# Reading a minibinder's interface with a DUF3969 protein

The target is a DUF3969 family protein from Haemophilus.

Target sequence: MKYMDPKYCSFTLDTVENCCNLILNIVLYSVDRDIAEKIVLDNLDSSVDELKYTSIISVGHIVRIDKRISFDIINKLELLKNSGQFLGAISDVFDDINLFCDK

Starting minibinder: SAAEIAELERELAEAREDLPLNKEYAPRSKKRQLGELNEFLAKEGGSASPAEIQRRVNRAKFIIESNQVIIDALIVDIADLREELAEERARLAA

Predicted structure:
């Protein structure tokens, strides 16, 4: 995407980067784990590829921290896998699910 | 109580199992992040803005650092659980 104005480019960049950092910080530090899963679930559908990618990485963090992950997130990962997006990252997340989840 | 000690022992055992797994994970995550950043630079580096390049670098750094956050939290948890377990065992012995 070409920058049209330094103000708009700075605002757009800050918004995406800030959102990615927010997702990671909530996943790492939120005491309320339902909020951590919800922000990831919502952003797995993002039209912004960087938010979607960060959300996939964050599923791996949730699994390693909480040892569980909701079925809704697994379903969205399967849909992304079938669409052909981010296959390596998704494969790594499923490895994390297998290695770290209870049961 | 004996029930509290058993729960602390279970939590400690779990954290002790997780720590080496996370230590093995972190270098693989770093390798992937650097590999993806290098691939981006090879494909898009000539056309990407300096701001986009910096954003990609910052994201890679943050993801790499976040794996260490998980490791450091496990180290702290293990130390705290060992201390709590020792205190609970002393209480039960009294």
């Amino acid at each position: 995407m070409k920058y049209m104005d330094p103000k708009y480019c700075s605002f757009t960049l800050d918004t995406v980067e800030n959102c990615c950092n927010l997702i990671l910080n909530i996943v790492l530090y939120s005491v309320d784990r339902d909020i951590a899963e919800k922000i990831v679930l919502d952003n797995l559908d993002s039209s912004v590829d960087e938010l979607k990618y960060t959300s996939i990485i964050s599923v791996g963090h949730i699994v390693r921290i909480d040892k569980r992950i909701s079925f809704d997130i697994i379903n969205k990962l399967e849909l992304l896998k079938n669409s052909g997006q981010f296959l390596g990252a998704i494969s790594d997340v499923f490895d994390d699910i297998n290695l770290f989840c209870d049961k | 109580s004996a029930a509290e000690i058993a729960e602390l022992e279970r939590e400690l055992a779990e954290a002790r199992e997780d720590l080496p797994l996370n230590k093995e994970y972190a270098p693989r995550s770093k390798k992937r992040q650097l590999g993806e950043l290098n691939e981006f630079l090879a494909k898009e580096g000539g056309s990407a803005s300096p701001a986009e390049i910096q954003r990609r670098v910052n994201r890679a750094k943050f993801i790499i650092e976040s794996n260490q956050v998980i490791i450091d939290a496990l180290i702290v948890d293990i130390a705290d659980l060992r201390e709590e377990l020792a205190e609970e065992r002393a209480r039960l012995a009294a």

Every structure and binding outcome here is a computed prediction, not a measurement.

## 1. What does S66L do?

S66L is predicted to bind worse than the starting design, which remains the current lead. On the binder's second helix, S66 rests against target L28 and hydrogen-bonds to target H61. Leucine is bulkier and cannot make that bond. Either change could explain the loss, though the variant has no reliable bound model.

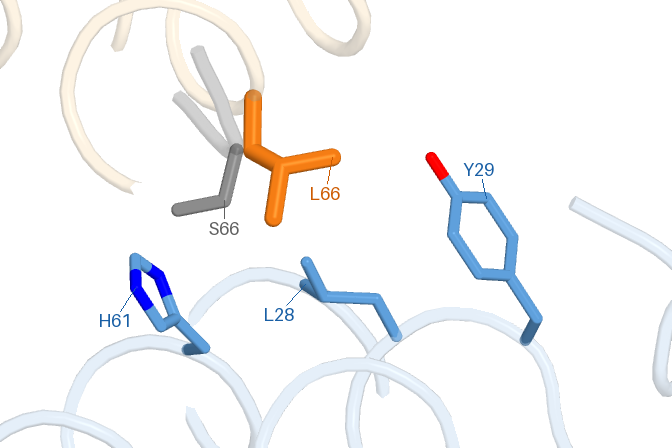
S66L beside target L28, Y29 and H61, with the old side chain gray, the new one orange and target residues blue. Only one of the repeated predictions is pictured each time, with dashes for its possible hydrogen bonds; the text goes by what most predictions agree on, which may be fewer bonds.

## 2. How do R32L and R56M fare together?

The pair comes out far behind in the prediction. Binder R32, on the first helix, forms a salt bridge with target D92, and R56, on the second, forms one with target E50. Neutral replacements cannot pair with these acids, a likely cost that cannot be divided between the edits.

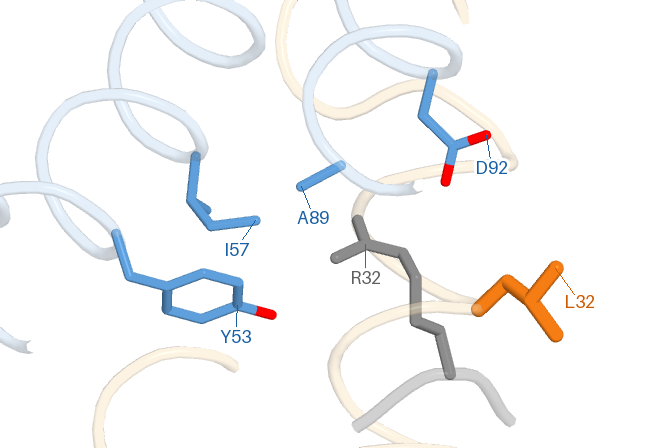
R32L laid onto the earlier pose, near target Y53, A89 and D92.

## 3. What comes of V69M?

Predicted affinity decreases with V69M. The binder's valine sits on the second helix against target Y29. A compact side chain may fit beside that ring better than long, flexible methionine, but the variant's placement is too uncertain to confirm this.

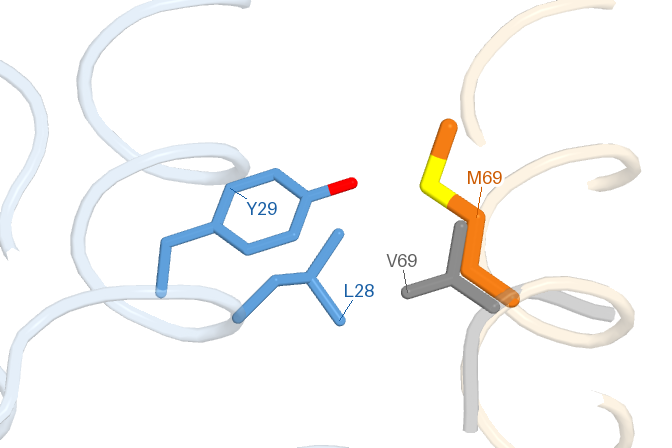
V69M next to target L28 and Y29.

## 4. What happens with L21S and I70M?

This variant is predicted to bind much more weakly. Binder L21, on the first helix, touches target L99 and F100, while I70, on the second, meets target L28, H61 and I65. Serine offers little hydrophobic surface and methionine has a different shape from isoleucine, so either could disturb the fit.

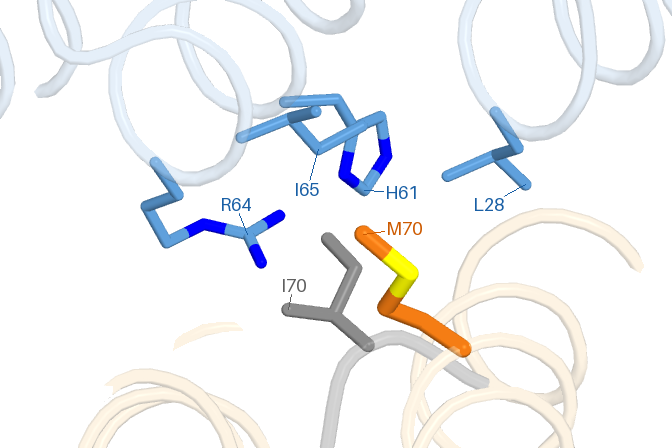
I70M among target L28, H61, R64 and I65.

## 5. Does the charge reversal E17R matter?

E17R is predicted to bind better and becomes the current lead. The binder's glutamate, on the first helix, has no steady partner, whereas arginine just grazes target K67 and F100. Meanwhile, binder N22 and N67 lose their hydrogen bonds to target R64. These contacts do not readily explain the gain.

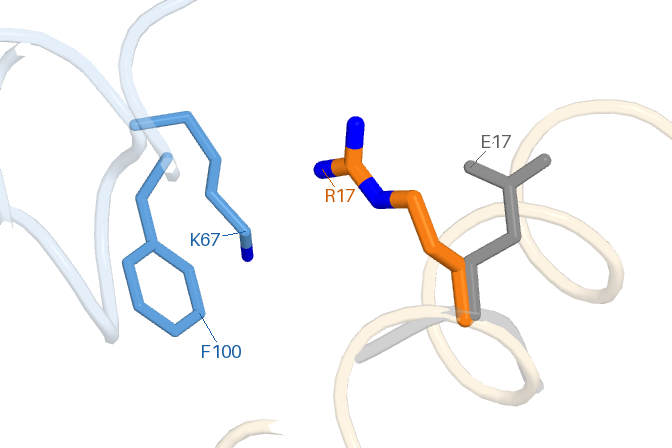
Binder edit E17R near target K67 and F100.

## 6. Where do R17E and L21F leave the design?

They leave it far behind in the prediction, so the binder keeps R17 and L21. R17E simply undoes the previous edit. Since the drop is larger than that gain, L21F probably adds a penalty, perhaps because its ring fits poorly where leucine meets target L99 and F100.

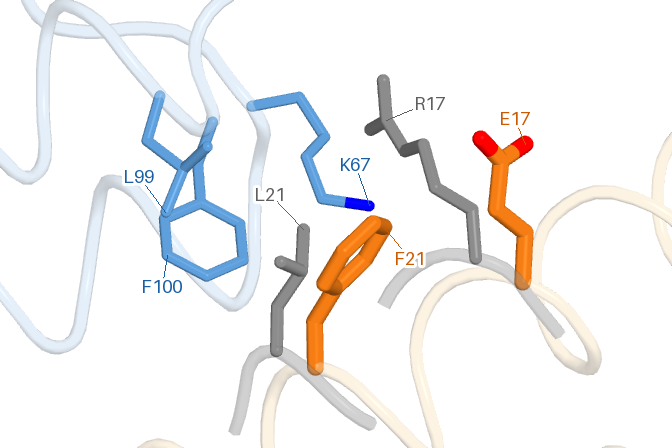
L21F and R17E with target K67, L99 and F100.

## 7. What is the effect of Y25I with R59M?

Predicted affinity increases greatly, and both edits join the current lead. On the first helix, binder Y25 touches and hydrogen-bonds to target R64; isoleucine gives up the bond but contacts both R64 and F100. On the second, binder R59 lies against target Y53, while methionine meets target C20 and E50 instead.

Binder N22 and N67 regain their bonds to target R64, although L21 loses target L99 and S66 loses target L28. Better nonpolar packing is a plausible reason for the gain, but neither edit can claim it alone.

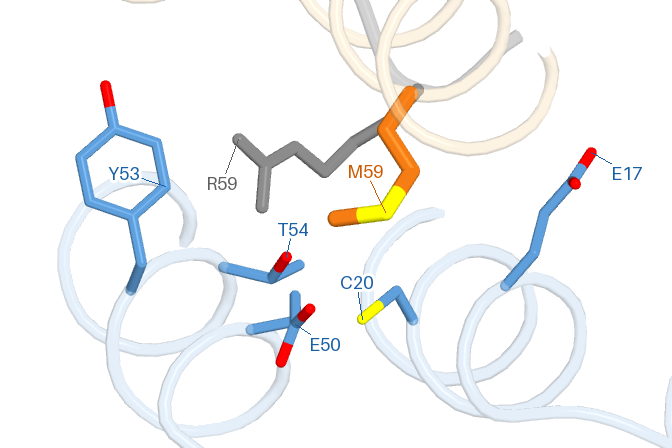
R59M among target E17, C20, E50, Y53 and T54.

## 8. How does N22H compare?

N22H is predicted to bind far worse than the current lead. The binder's asparagine, on the first helix, hydrogen-bonds to target R64. Histidine leans against target R64 and F100 without that bond, and the binder shifts position. This suggests that a small hydrogen-bond acceptor suits the spot better than a ring.

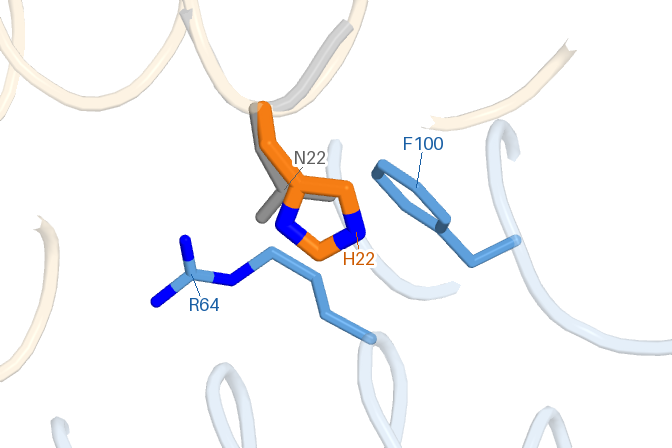
N22H beside target R64 and F100.

## 9. What follows from N22D and R55L?

Predicted affinity decreases sharply, and no dependable bound structure emerges. Aspartate puts a charge where binder N22 bonds to target R64. On the second helix, leucine replaces an arginine that touches target E17 and forms a salt bridge with target E50. Both edits make the binder more negative, which may suit this acid-rich site poorly.

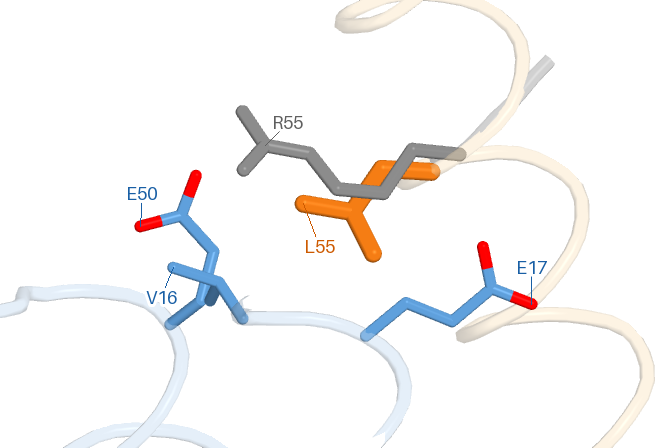
R55L laid onto the earlier pose, with target V16, E17 and E50.

## 10. What about D18Q with L21M?

This pair is predicted to bind much more weakly. Binder D18, on the first helix, forms a salt bridge with target K67, and both D18 and L21 touch target F100. Glutamine removes the charge and methionine reshapes the hydrophobic contact. Without a trustworthy model of the complex, either remains a possible cause.

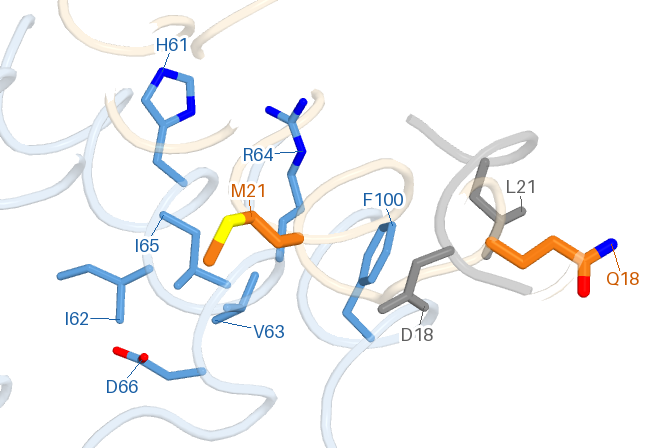
L21M and D18Q laid onto the earlier pose, with target H61 through D66 and F100.

## 11. How do L21F and Q33I play out?

Together they fall far behind in the prediction. Binder L21 contacts target F100, and Q33, farther along the first helix, touches and hydrogen-bonds to target Y53. Isoleucine's side chain cannot supply that bond. L21F is already suspect from trial 6, however, so the cost of Q33I itself is unclear.

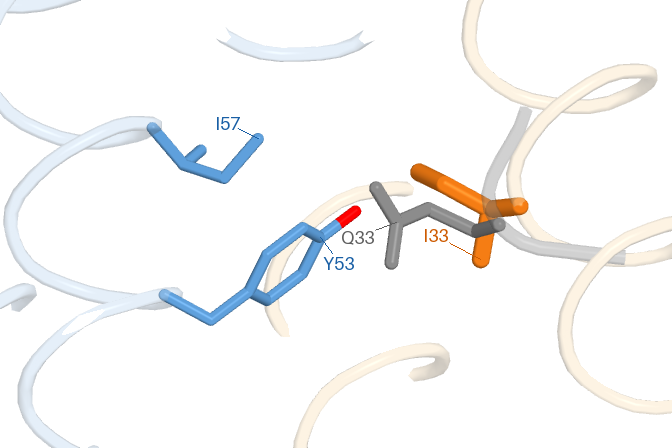
Q33I laid onto the earlier pose, beside target Y53 and I57.

## 12. What changes with I25Q and R32Y?

The variant is predicted to bind far worse. Binder I25 contacts target R64 and F100, and glutamine makes that position polar. Binder R32 touches target G88 and A89, hydrogen-bonds to the G88 backbone and pairs with target D92. Uncharged tyrosine is unlikely to reproduce all of this, though the edits are not separated here.

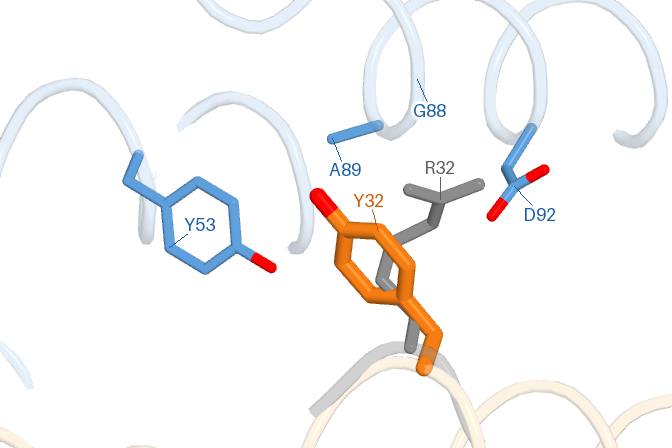
R32Y laid onto the earlier pose, near target Y53, G88, A89 and D92.

## 13. Do R28I and V69M make a difference?

Yes, predicted affinity decreases steeply. Binder R28, on the first helix, forms salt bridges with target D92 and D96, while V69 lies against target L28 and Y29. V69M alone causes a smaller setback in the starting design, so losing the bridges probably adds to the damage.

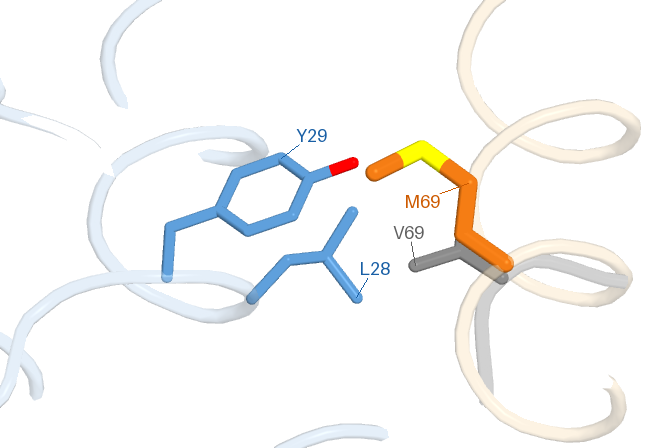
V69M laid onto the earlier pose, next to target L28 and Y29.

## 14. How does the binder respond to M59I and F62L?

It is predicted to bind more tightly, and both second-helix edits enter the current lead. Binder I59 keeps methionine's contacts with target C20 and E50 and adds target E17. Binder L62 touches target N21, as phenylalanine does. Elsewhere, binder R56 gains contact with target E50 and R32 loses target A89. The branched side chains may fit more snugly, but their individual shares are unknown.

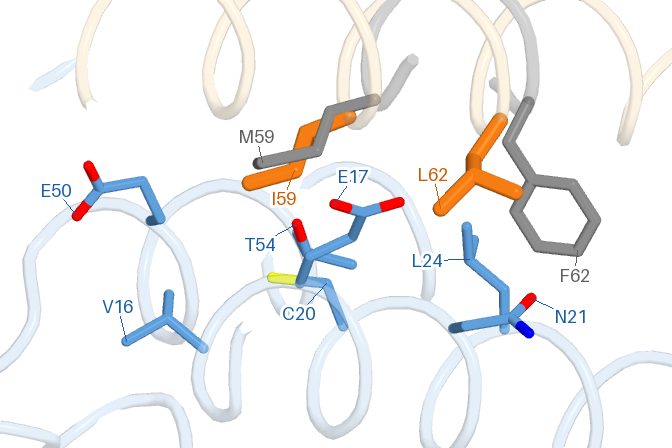
M59I and F62L with target E17, C20, N21 and E50.

## 15. What does I70S do?

Predicted affinity is essentially unchanged, and the current lead keeps I70. The isoleucine contacts target L28, H61 and I65, whereas serine only brushes the first two. Binder N22 and N67 also lose their bonds to target R64, and binder R28 comes close to that like charge. The contacts do not explain why these changes are tolerated.

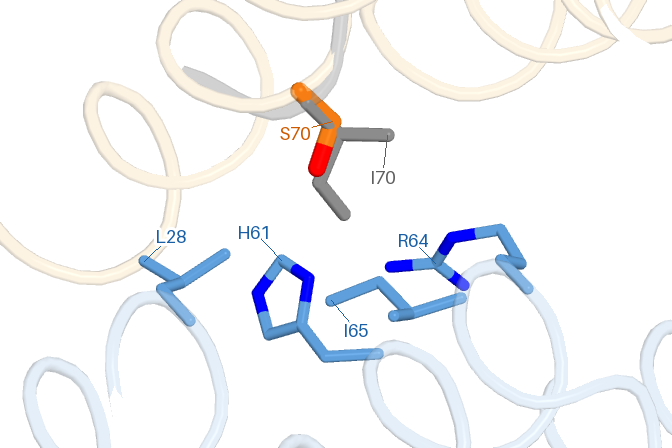
I70S among target L28, H61, R64 and I65.

## 16. Where do R17G and I59Y land?

They come out behind in the prediction. Binder R17 now hydrogen-bonds to the backbone of target L99, while glycine makes no lasting contact and tends to destabilize helices. Binder Y59 keeps target C20, trades target E17 for Y53, and hydrogen-bonds to target T54 and the E50 backbone.

Binder R32 and L62 gain packing contacts as Q33, R55 and R56 lose some. The new bonds apparently fail to offset the losses, which could stem from either edit.

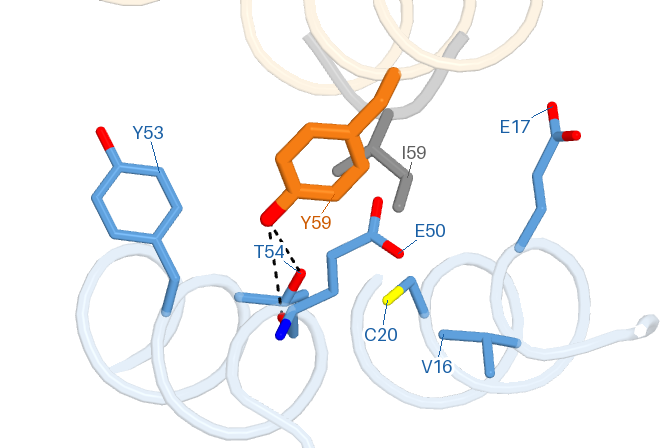
I59Y among target E17, C20, E50, Y53 and T54.

## 17. What results from R55E and N67T?

The pair is predicted to bind much more weakly and is not carried forward. Binder R55 forms salt bridges with target D14 and E50, and N67, also on the second helix, hydrogen-bonds to target R64. Neither replacement holds a steady contact. The binder shifts, and its Q33 and E36 lose contacts with target Y53. Repulsion between glutamate and the target's acids is a plausible contributor, alongside the missing hydrogen bond.

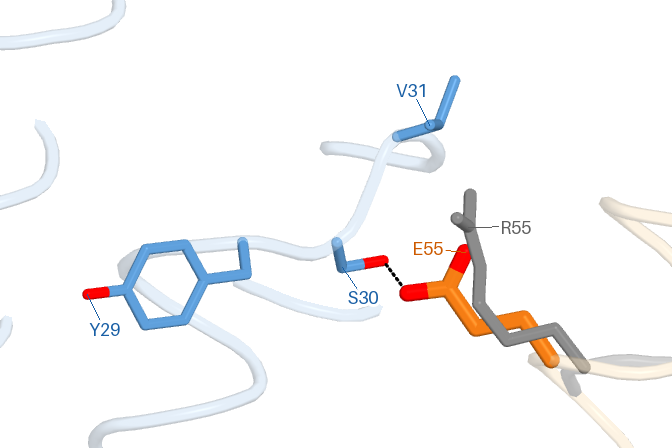
R55E with the old binder laid onto the new pose, showing target Y29, S30 and V31.

## What does this target want from a binder?

The best design overall comes from trial 14. It differs from the start by E17R, Y25I, R59I and F62L and is predicted to bind far better, with a confidently modeled interface.

Final sequence: SAAEIAELERELAEARRDLPLNKEIAPRSKKRQLGELNEFLAKEGGSASPAEIQRRVNIAKLIIESNQVIIDALIVDIADLREELAEERARLAA

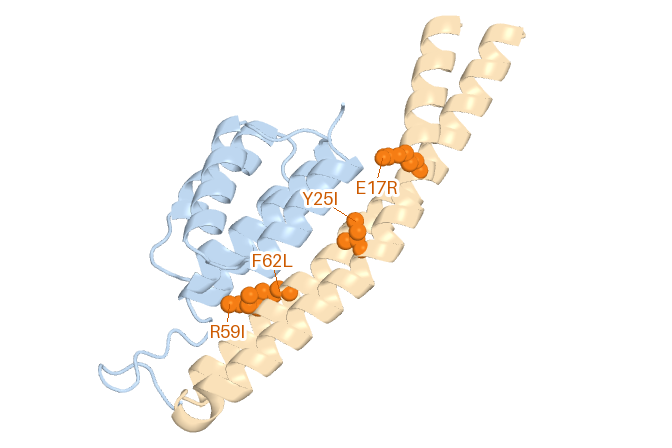
The whole final complex, with the target pale blue, the binder pale orange and side chains that differ from the start as orange spheres.

The predictions favor positive side chains opposite the target's acids: binder R28 and R32 at target D92, with R28 also reaching D96, and binder R55 at target D14 and E50. Every variant that replaces one of these arginines falls far behind, although each carries a second edit. Arginine is also favored over glutamate at binder position 17.

For packing, the predictions favor branched aliphatic residues: binder L21 and I25 around target F100, I59 by target C20, L62 by target N21, and V69 by target L28 and Y29. Most of that evidence comes from paired edits. Binder position 70 is more forgiving, accepting serine as well as isoleucine.

Polar side chains complete the modeled interface. Binder N22 and N67 bond to target R64, S66 to target H61, and Q33 and E36 to target Y53, while binder D18 pairs with target K67. The predictions argue against stripping away the paired charges, and against histidine at binder position 22, leucine at 66, methionine at 69 and probably phenylalanine at 21.